The starting design is a nanobody that sits against the curli assembly protein CsgC from Mesorhizobium, mainly through its CDR3 loop. All structures and binding effects described here are computed, and none is measured.

Target sequence: MSIKPHFFAALAPVLLSTASEASMSDQVISGEILDNRITACGVSIDDGQMATLRPFIETSANISGIFRVSVTKRSVSGTSMMNQDNAFSAGSLGNVRLVVDRPSKLSIQMIVNDADGRALCRLAAEIDLKPAEVRT

Starting nanobody: QVKLQQSGGGLVQPGGSLRLSCAASESVFGIINMGWYRQAPGNQRELVATITGDGRTNYADSVKGRFTISRDNAKNTVYLQMNNLEPGDTAVYYCNLLRRLTSDIALLYWGQGTQVTVSS

Folding the sequences together gives this model.
Amino acid sequence: MSIKPHFFAALAPVLLSTASEASMSDQVISGEILDNRITACGVSIDDGQMATLRPFIETSANISGIFRVSVTKRSVSGTSMMNQDNAFSAGSLGNVRLVVDRPSKLSIQMIVNDADGRALCRLAAEIDLKPAEVRT
Amino acid sequence: QVKLQQSGGGLVQPGGSLRLSCAASESVFGIINMGWYRQAPGNQRELVATITGDGRTNYADSVKGRFTISRDNAKNTVYLQMNNLEPGDTAVYYCNLLRRLTSDIALLYWGQGTQVTVSS
Repeated sequence: MSIKPHFFAALAPVLLSTASEASMSDQVISGEILDNRITACGVSIDDGQMATLRPFIETSANISGIFRVSVTKRSVSGTSMMNQDNAFSAGSLGNVRLVVDRPSKLSIQMIVNDADGRALCRLAAEIDLKPAEVRT
Repeated sequence: QVKLQQSGGGLVQPGGSLRLSCAASESVFGIINMGWYRQAPGNQRELVATITGDGRTNYADSVKGRFTISRDNAKNTVYLQMNNLEPGDTAVYYCNLLRRLTSDIALLYWGQGTQVTVSS
């Protein structure tokens, strides 16, 4: 529907810089492991100007399946909601990431199932994304 | 799900040229920008060039005048033309695509990476 121009303008420069950052501290929100082939799962959140969320599972097994990520985001600009269903393979949830501005409050849900419909990981979390730390 | 497929890398001598390609697997609405980044071993991934949905370009100082980013919207493809290559351009090159999902949530997709080696 309508586009929030201030969000769009802030996204372009900050997201370009976050792609070049390394050695940043990530916040990891752990999911519930539901299958013994999974050693860890959850959502990793970069501490850059924009929050970049990376869904993940860790496994040595060659697993394929579907994962769903649902996010409700609350900020001064209002409330946004999204759902994404994504296929994955080779034990990796892939190279897609969600990008949200700071500060905001997130309600995140994730469900990861293998190709047979077995649950691998489940996550439900409330996250308060603080303003990015200003670097001098 | 959108996938970015990269091609066009390889080994080239100093002074040579390469063109990198990055094709989206389907049409993408709401593209904010597409870009090229590179990472040499032991270094951070760094910006090389970006192009916005409306065609505005931006370049890192180290590549200005040598590299050109362009898009072919009909093919959902972004290109990086790299001329006068130097050994310092040796890196894995990654493309990305940033698209709007809602008014204030975006999706960032990365390509798989393409090795570029500039060596005599």

Residues are numbered sequentially along each chain, without an antibody numbering scheme. CDR3 runs beside a target strand, with binder A106 and L108 making backbone hydrogen bonds to target V99 and R97. Binder I105 rests against target K73, S80, M82 and V100, while binder D104 forms salt bridges with target K4 and K73. Outside this loop, binder I32 and Y37 meet the helical target residues F8 and L16.

Each design is made from the best one so far, called the parent, and compared with it.

## Design 1

Q: How does predicted affinity change with F29S+N58T+L107G?

A: It falls sharply, and no reliable pose emerges. In the parent, F29 in CDR1 and N58 in CDR2 make no lasting target contact, whereas L107 in CDR3 lies against target L98. Glycine removes that side chain and may loosen the paired backbone, although the three effects cannot be separated.

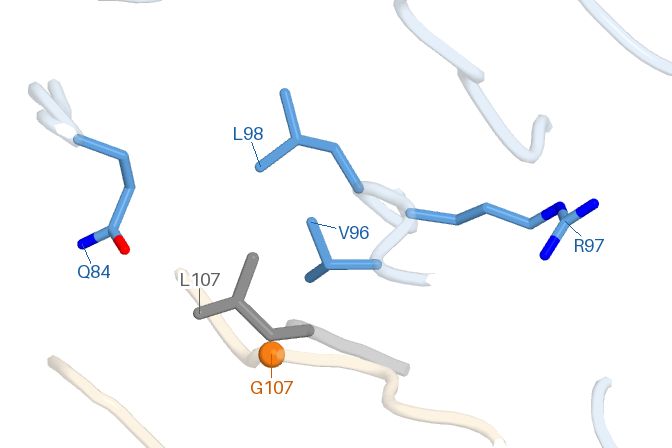
L107G overlaid on the parent's pose near target Q84, V96 and L98, with the old side chain gray, the new residue orange and target residues blue. Only one of the repeated predictions is pictured each time, with dashes for its possible hydrogen bonds; the description keeps to bonds found in a majority of the models.

## Design 2

Q: Is R100L+I105L+L107D likely to harm binding?

A: Yes, it is likely very harmful. These CDR3 positions originally meet target I3, the patch around target M82, and target L98, respectively; the variant cannot be placed with confidence. A charged aspartate beside a leucine is a plausible cost, but either accompanying substitution could contribute.

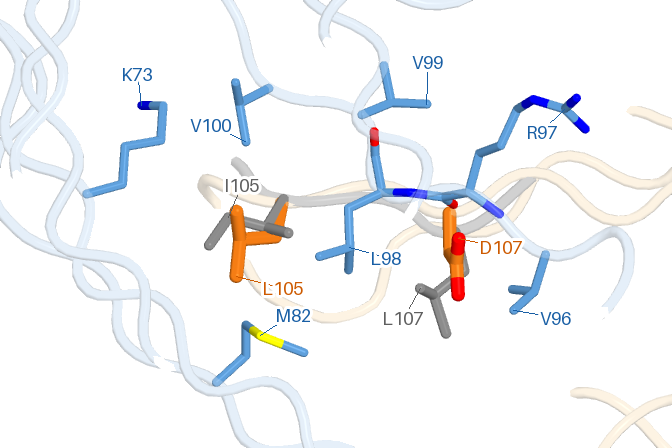
I105L+L107D overlaid on the parent's pose near target K73, M82, L98 and V100.

## Design 3

Q: I need a binder at least as good as the parent. Does N33V clear that bar?

A: Yes, it is predicted to surpass it, and becomes the new parent. N33 in CDR1 only grazes target A12, and valine makes no consistent target contact. A nonpolar side chain may suit the hydrophobic helix nearby, but the contacts do not explain the gain.

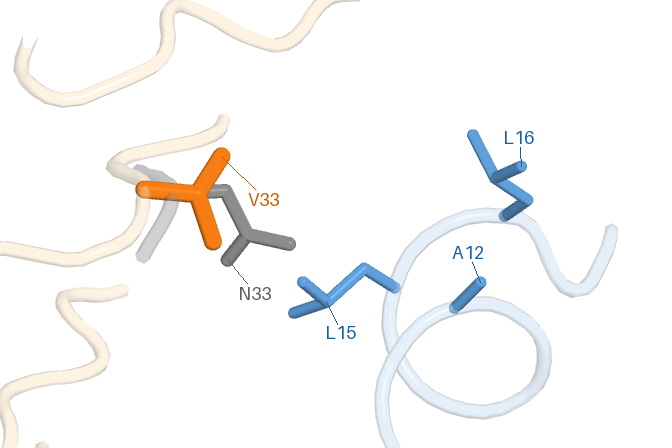
N33V near target A12, L15 and L16.

## Design 4

Q: For binding, is T102R+L107W+L108R an improvement or a regression?

A: It is a large predicted regression, with no dependable pose. In the parent's CDR3, T102 brushes target S80, M81 and M82, L107 meets target L98, and L108 pairs with the backbone of target R97. Three larger side chains may crowd this stretch, and arginine at 108 may repel target R97.

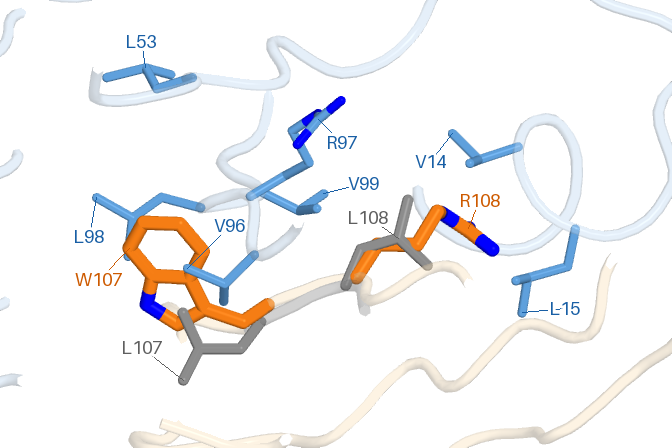
L107W+L108R overlaid on the parent's pose near target L15, R97, L98 and V99.

## Design 5

Q: Does L98G in the binder reduce binding?

A: Yes, modelled binding drops steeply. Binder L98, at the base of CDR3, nestles against target L11, L15 and V99, bridging helix and strand. With glycine, no convincing complex forms, suggesting that this spot needs a hydrophobic side chain to fill it.

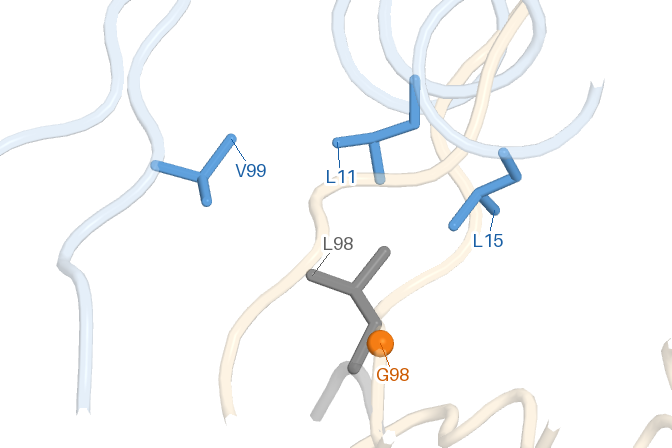
Binder L98G overlaid on the parent's pose near target L11, L15 and V99.

## Design 6

Q: What does S103F do to predicted affinity?

A: Predicted affinity rises, and S103F joins N33V in the parent. Serine at this CDR3 position only skims the target's N-terminal residues and S80, whereas phenylalanine lies against target M1, S77 and G78. The ring probably helps by covering loop surface that serine cannot reach. Binder T102 also settles against target S80, while binder D104 gives up its hydrogen bond to target S77.

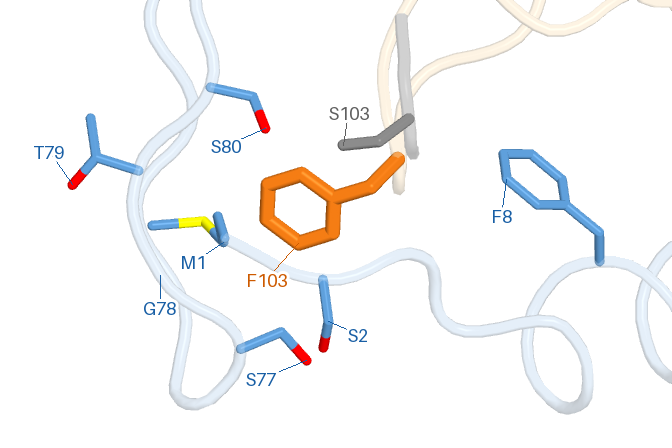
S103F near target M1, S77, G78 and S80.

## Design 7

Q: Is V33W+T102Y+L108D likely to be harmful to binding?

A: Yes, severe harm is predicted, and the pose is unresolved. In the parent, V33 has no regular target partner, T102 touches target S80, and L108 lies on target V99 while pairing with the R97 backbone. Aspartate would suit that valine poorly, and the two new rings may not fit, but no single cause is isolated.

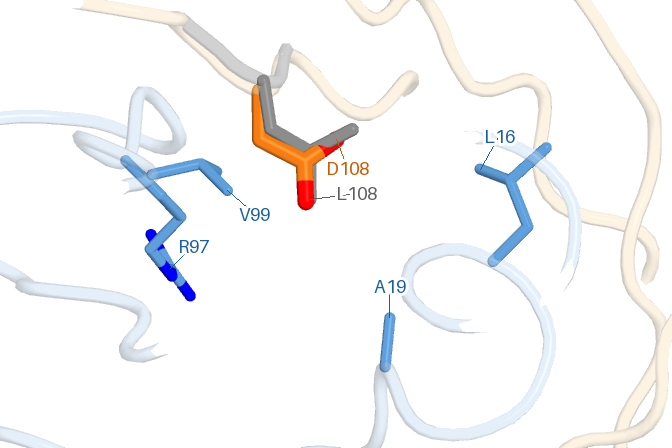
L108D overlaid on the parent's pose near target L16, A19, R97 and V99.

## Design 8

Q: Does F103A bind at least as well as the parent?

A: No, it is predicted to fall far short. The ring's contacts with target M1, S77 and G78 give way to glancing ones with K4 and F7. Binder T102 loses its packing against target S80, although binder R100 picks up target I3. A methyl group appears too small to replace the ring.

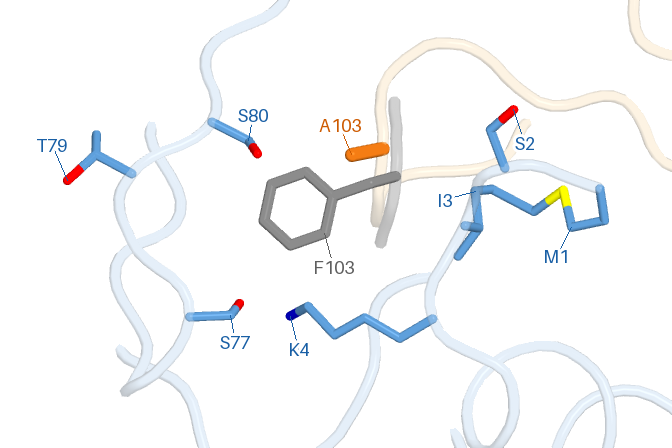
F103A near target M1, K4, S77 and S80.

## Design 9

Q: Is binder L98M an improvement or a regression in binding?

A: Neither; it is predicted to perform about on par, and the parent keeps leucine. Methionine meets the same target L11, L15 and V99, and binder L108 gains contact with target L15. A flexible hydrophobic side chain of similar size seems to fill the space equally well.

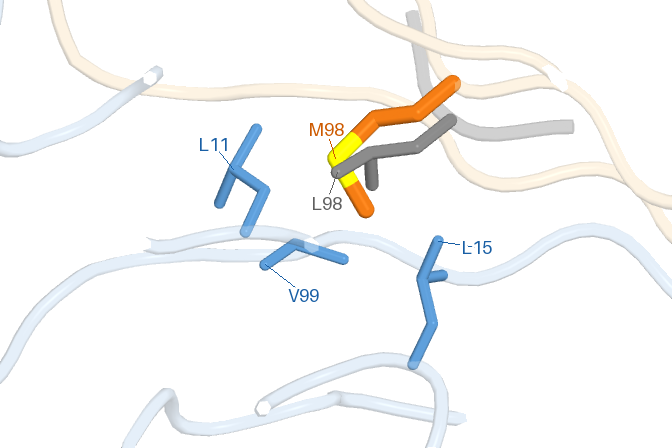
Binder L98M near target L11, L15 and V99.

## Design 10

Q: Does T102F reduce binding to the target?

A: Yes, computed binding is greatly reduced. Threonine sits against target S80, but phenylalanine only grazes target F8. Other CDR3 packing goes too: binder L101 and L107 lose target Q84, and binder F103 loses target G78. This spread suggests that a bulky ring at 102 shifts the loop out of position.

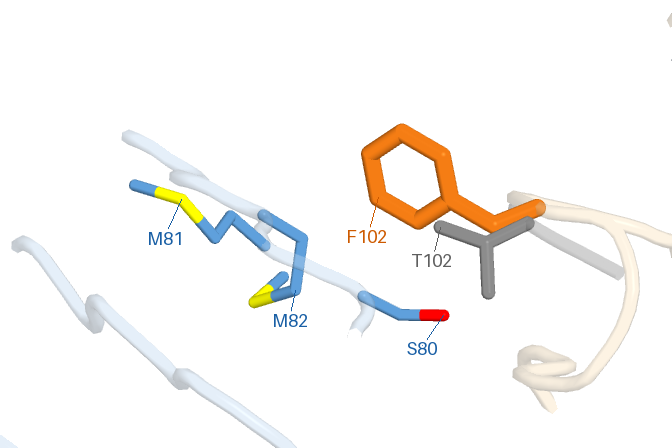
T102F near target S80, M81 and M82.

## Design 11

Q: How does predicted affinity respond to F103V?

A: It falls. Valine makes only faint contact with target F7 and S80, in place of the ring's packing against M1, S77 and G78. Together with the serine and alanine results, this suggests that position 103 needs reach and a broad surface, beyond simply being nonpolar.

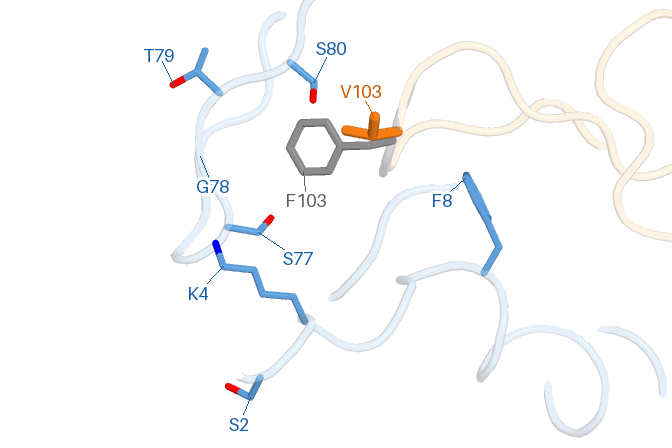
F103V near target S77, G78 and S80.

## Design 12

Q: Is A106D likely to harm binding?

A: Yes, it is likely to do great harm. Binder A106 in CDR3 pairs with the backbone of target V99, and the aspartate variant finds no trustworthy pose. Aspartate has the same backbone groups, so the probable trouble is its larger, charged side chain near hydrophobic target F7, F8 and L11.

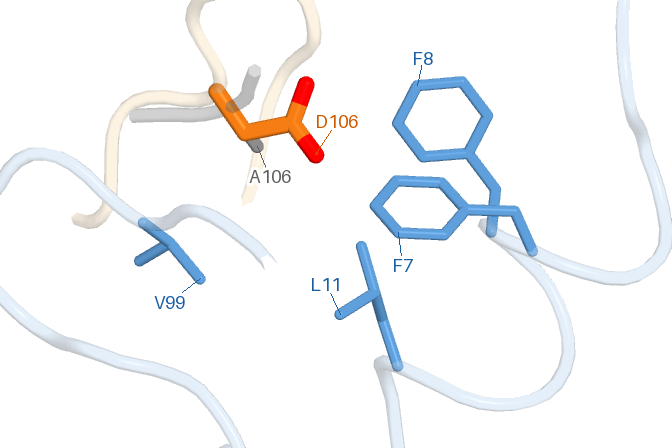
A106D overlaid on the parent's pose near target F7, F8, L11 and V99.

## Design 13

Q: If the bar is the parent's binding, does N96F+D104N+L107R clear it?

A: No, it falls far short in the prediction and cannot be reliably placed. In the parent's CDR3, N96 has no persistent target contact, D104 forms a salt bridge with target K73, and L107 touches target Q84, V96 and L98. Losing the charge pair may matter, as may putting arginine on a largely nonpolar patch, but the effects are entangled.

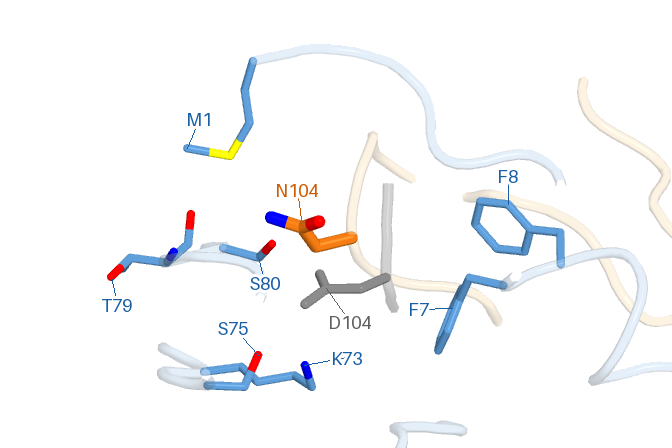
D104N overlaid on the parent's pose near target F7, K73 and S80.

## Design 14

Q: In binding terms, is N58T+L98M+L107Q an improvement or a regression?

A: It is a predicted improvement, and all three substitutions pass into the parent. Where binder L107 lies against target Q84, V96 and L98, glutamine keeps the L98 contact and hydrogen-bonds to Q84. Binder M98 retains target L11 but not L15 or V99, and position 58 still has no stable contact. Elsewhere, binder Q1 gains target V96 and a hydrogen bond to the N95 backbone, binder R100 bonds to the target M1 backbone, and binder L101 loosens from target M82 and Q84.

Since L98M alone is predicted to be neutral, the glutamine's hydrogen bond is an attractive explanation, but no design isolates it.

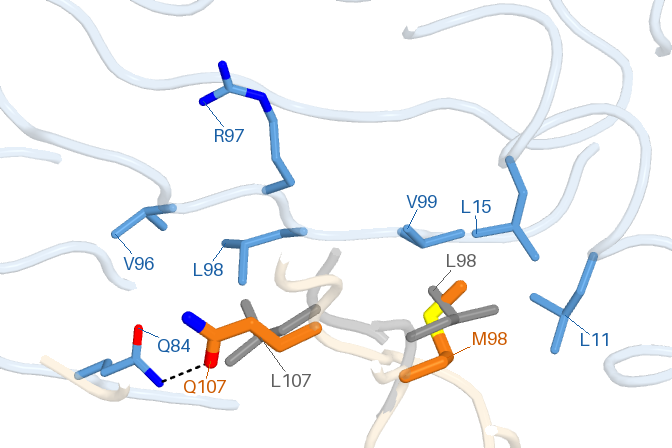
Binder L98M+L107Q near target L11, L15, Q84 and L98.

## Design 15

Q: Does D104Q reduce binding?

A: Yes, predicted binding is far weaker. Binder D104 forms salt bridges with target K4 and K73 and a hydrogen bond with S80. The variant adopts a different pose, where Q104 hydrogen-bonds to the backbones of target S30 and A124. Glutamine is longer and uncharged, and the move suggests that it cannot anchor the loop at the original site.

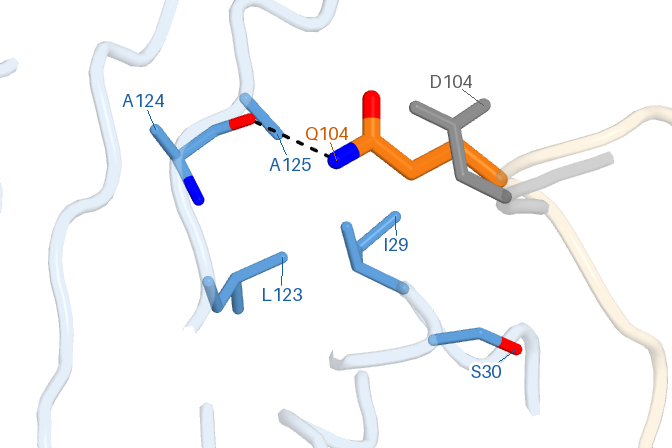
D104Q near target S30 and A124, with the parent overlaid on the variant's pose.

## Design 16

Q: What happens to predicted affinity with D104N alone?

A: It falls steeply, and no credible pose is found. Asparagine is close to aspartate in shape and can still form hydrogen bonds, but cannot make salt bridges with target K4 and K73. The negative charge therefore seems to be what matters, even with the like charge of target D101 nearby.

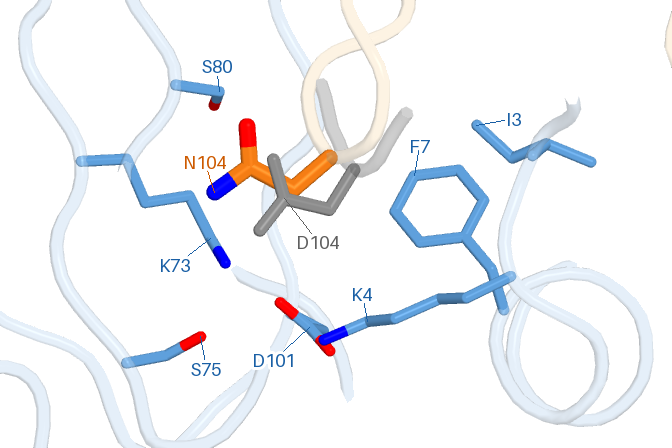
D104N overlaid on the parent's pose near target K4, K73, S80 and D101.

## Design 17

Q: Is I32D+L101Y+D104Y likely to be harmful to binding?

A: Yes, a large loss is expected, with no well-defined complex. In the parent, I32 in CDR1 rests on target I3, F8 and L11, while L101 in CDR3 only brushes target M82, Q84 and L98. The variant puts a charge by that first hydrophobic patch and removes the one that pairs with target K4 and K73. Either could hurt, and the share of L101Y is unknown.

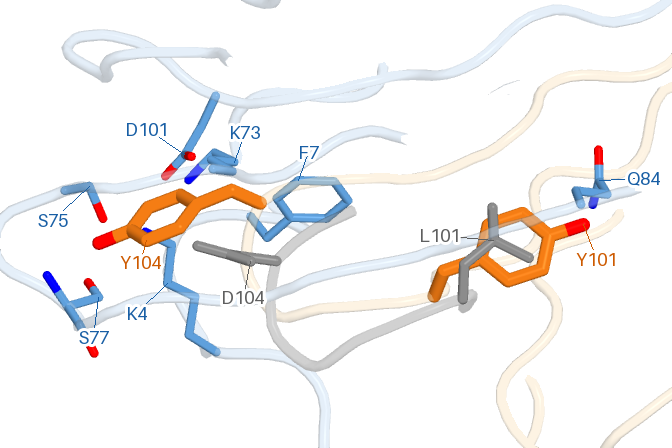
L101Y+D104Y overlaid on the parent's pose near target K4, K73 and Q84.

## Design 18

Q: Does I32V+L101A+D104N at least match the parent's binding?

A: No, it is predicted to fall far short, and its placement is uncertain. Valine trims the side chain facing target I3, F8 and L11, and alanine shortens one that is only lightly engaged. D104N alone already causes a large predicted loss, so this design says little about the other two substitutions.

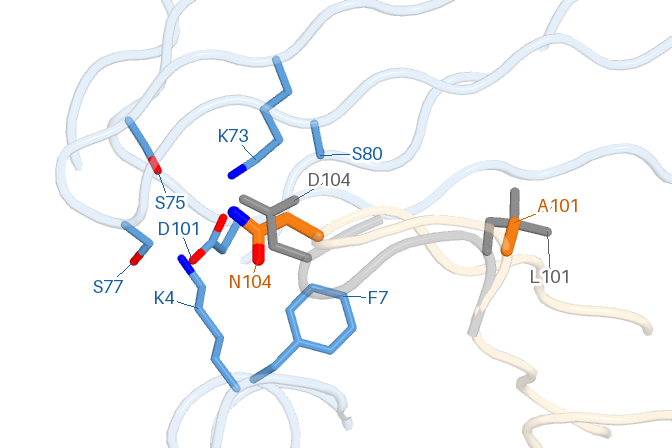
L101A+D104N overlaid on the parent's pose near target K4, K73 and S80.

## The resulting nanobody

The best overall is design 14, which carries N33V+N58T+L98M+S103F+L107Q and is predicted to bind far better than the starting design, with a confidently modelled interface.

Final sequence: QVKLQQSGGGLVQPGGSLRLSCAASESVFGIIVMGWYRQAPGNQRELVATITGDGRTTYADSVKGRFTISRDNAKNTVYLQMNNLEPGDTAVYYCNLMRRLTFDIAQLYWGQGTQVTVSS

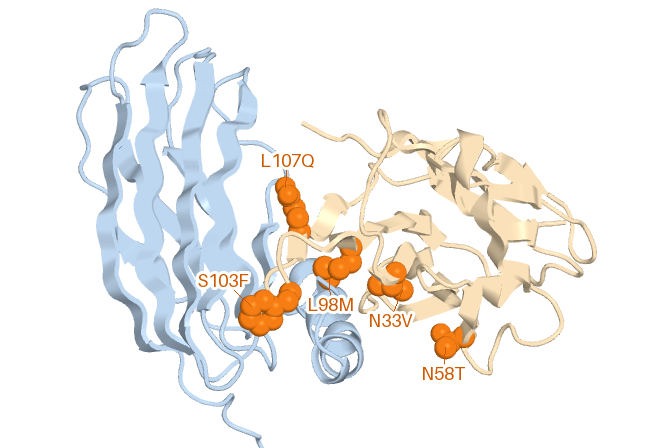
The final complex, with the target pale blue, the binder pale orange and side chains that differ from the start as orange spheres.

## What this target wants

The predictions favor a CDR3 whose backbone pairs with target V99 and R97 through binder positions 106 and 108. Single substitutions point to aspartate at 104 for target K4 and K73, a large aromatic side chain at 103 for the target loop at S77 and G78, and leucine or methionine at 98 near target L11. They also favor compact threonine at 102, alanine at 106 and, for unclear reasons, valine at 33.

Glutamine at 107 appears to suit the boundary between polar target Q84 and hydrophobic target L98, though it is tested only in combination. The modelled structure also supports keeping binder I105 against target M82 and V100, and binder I32, Y37 and L47 against the target's hydrophobic helical surface.

The predictions argue against neutralizing binder position 104, shrinking 103, or placing glycine at 98, a bulky ring at 102 or aspartate at 106. Charged residues at 107 and 108, and glycine or tryptophan at 107, also look unfavorable, but that evidence comes only from combined substitutions.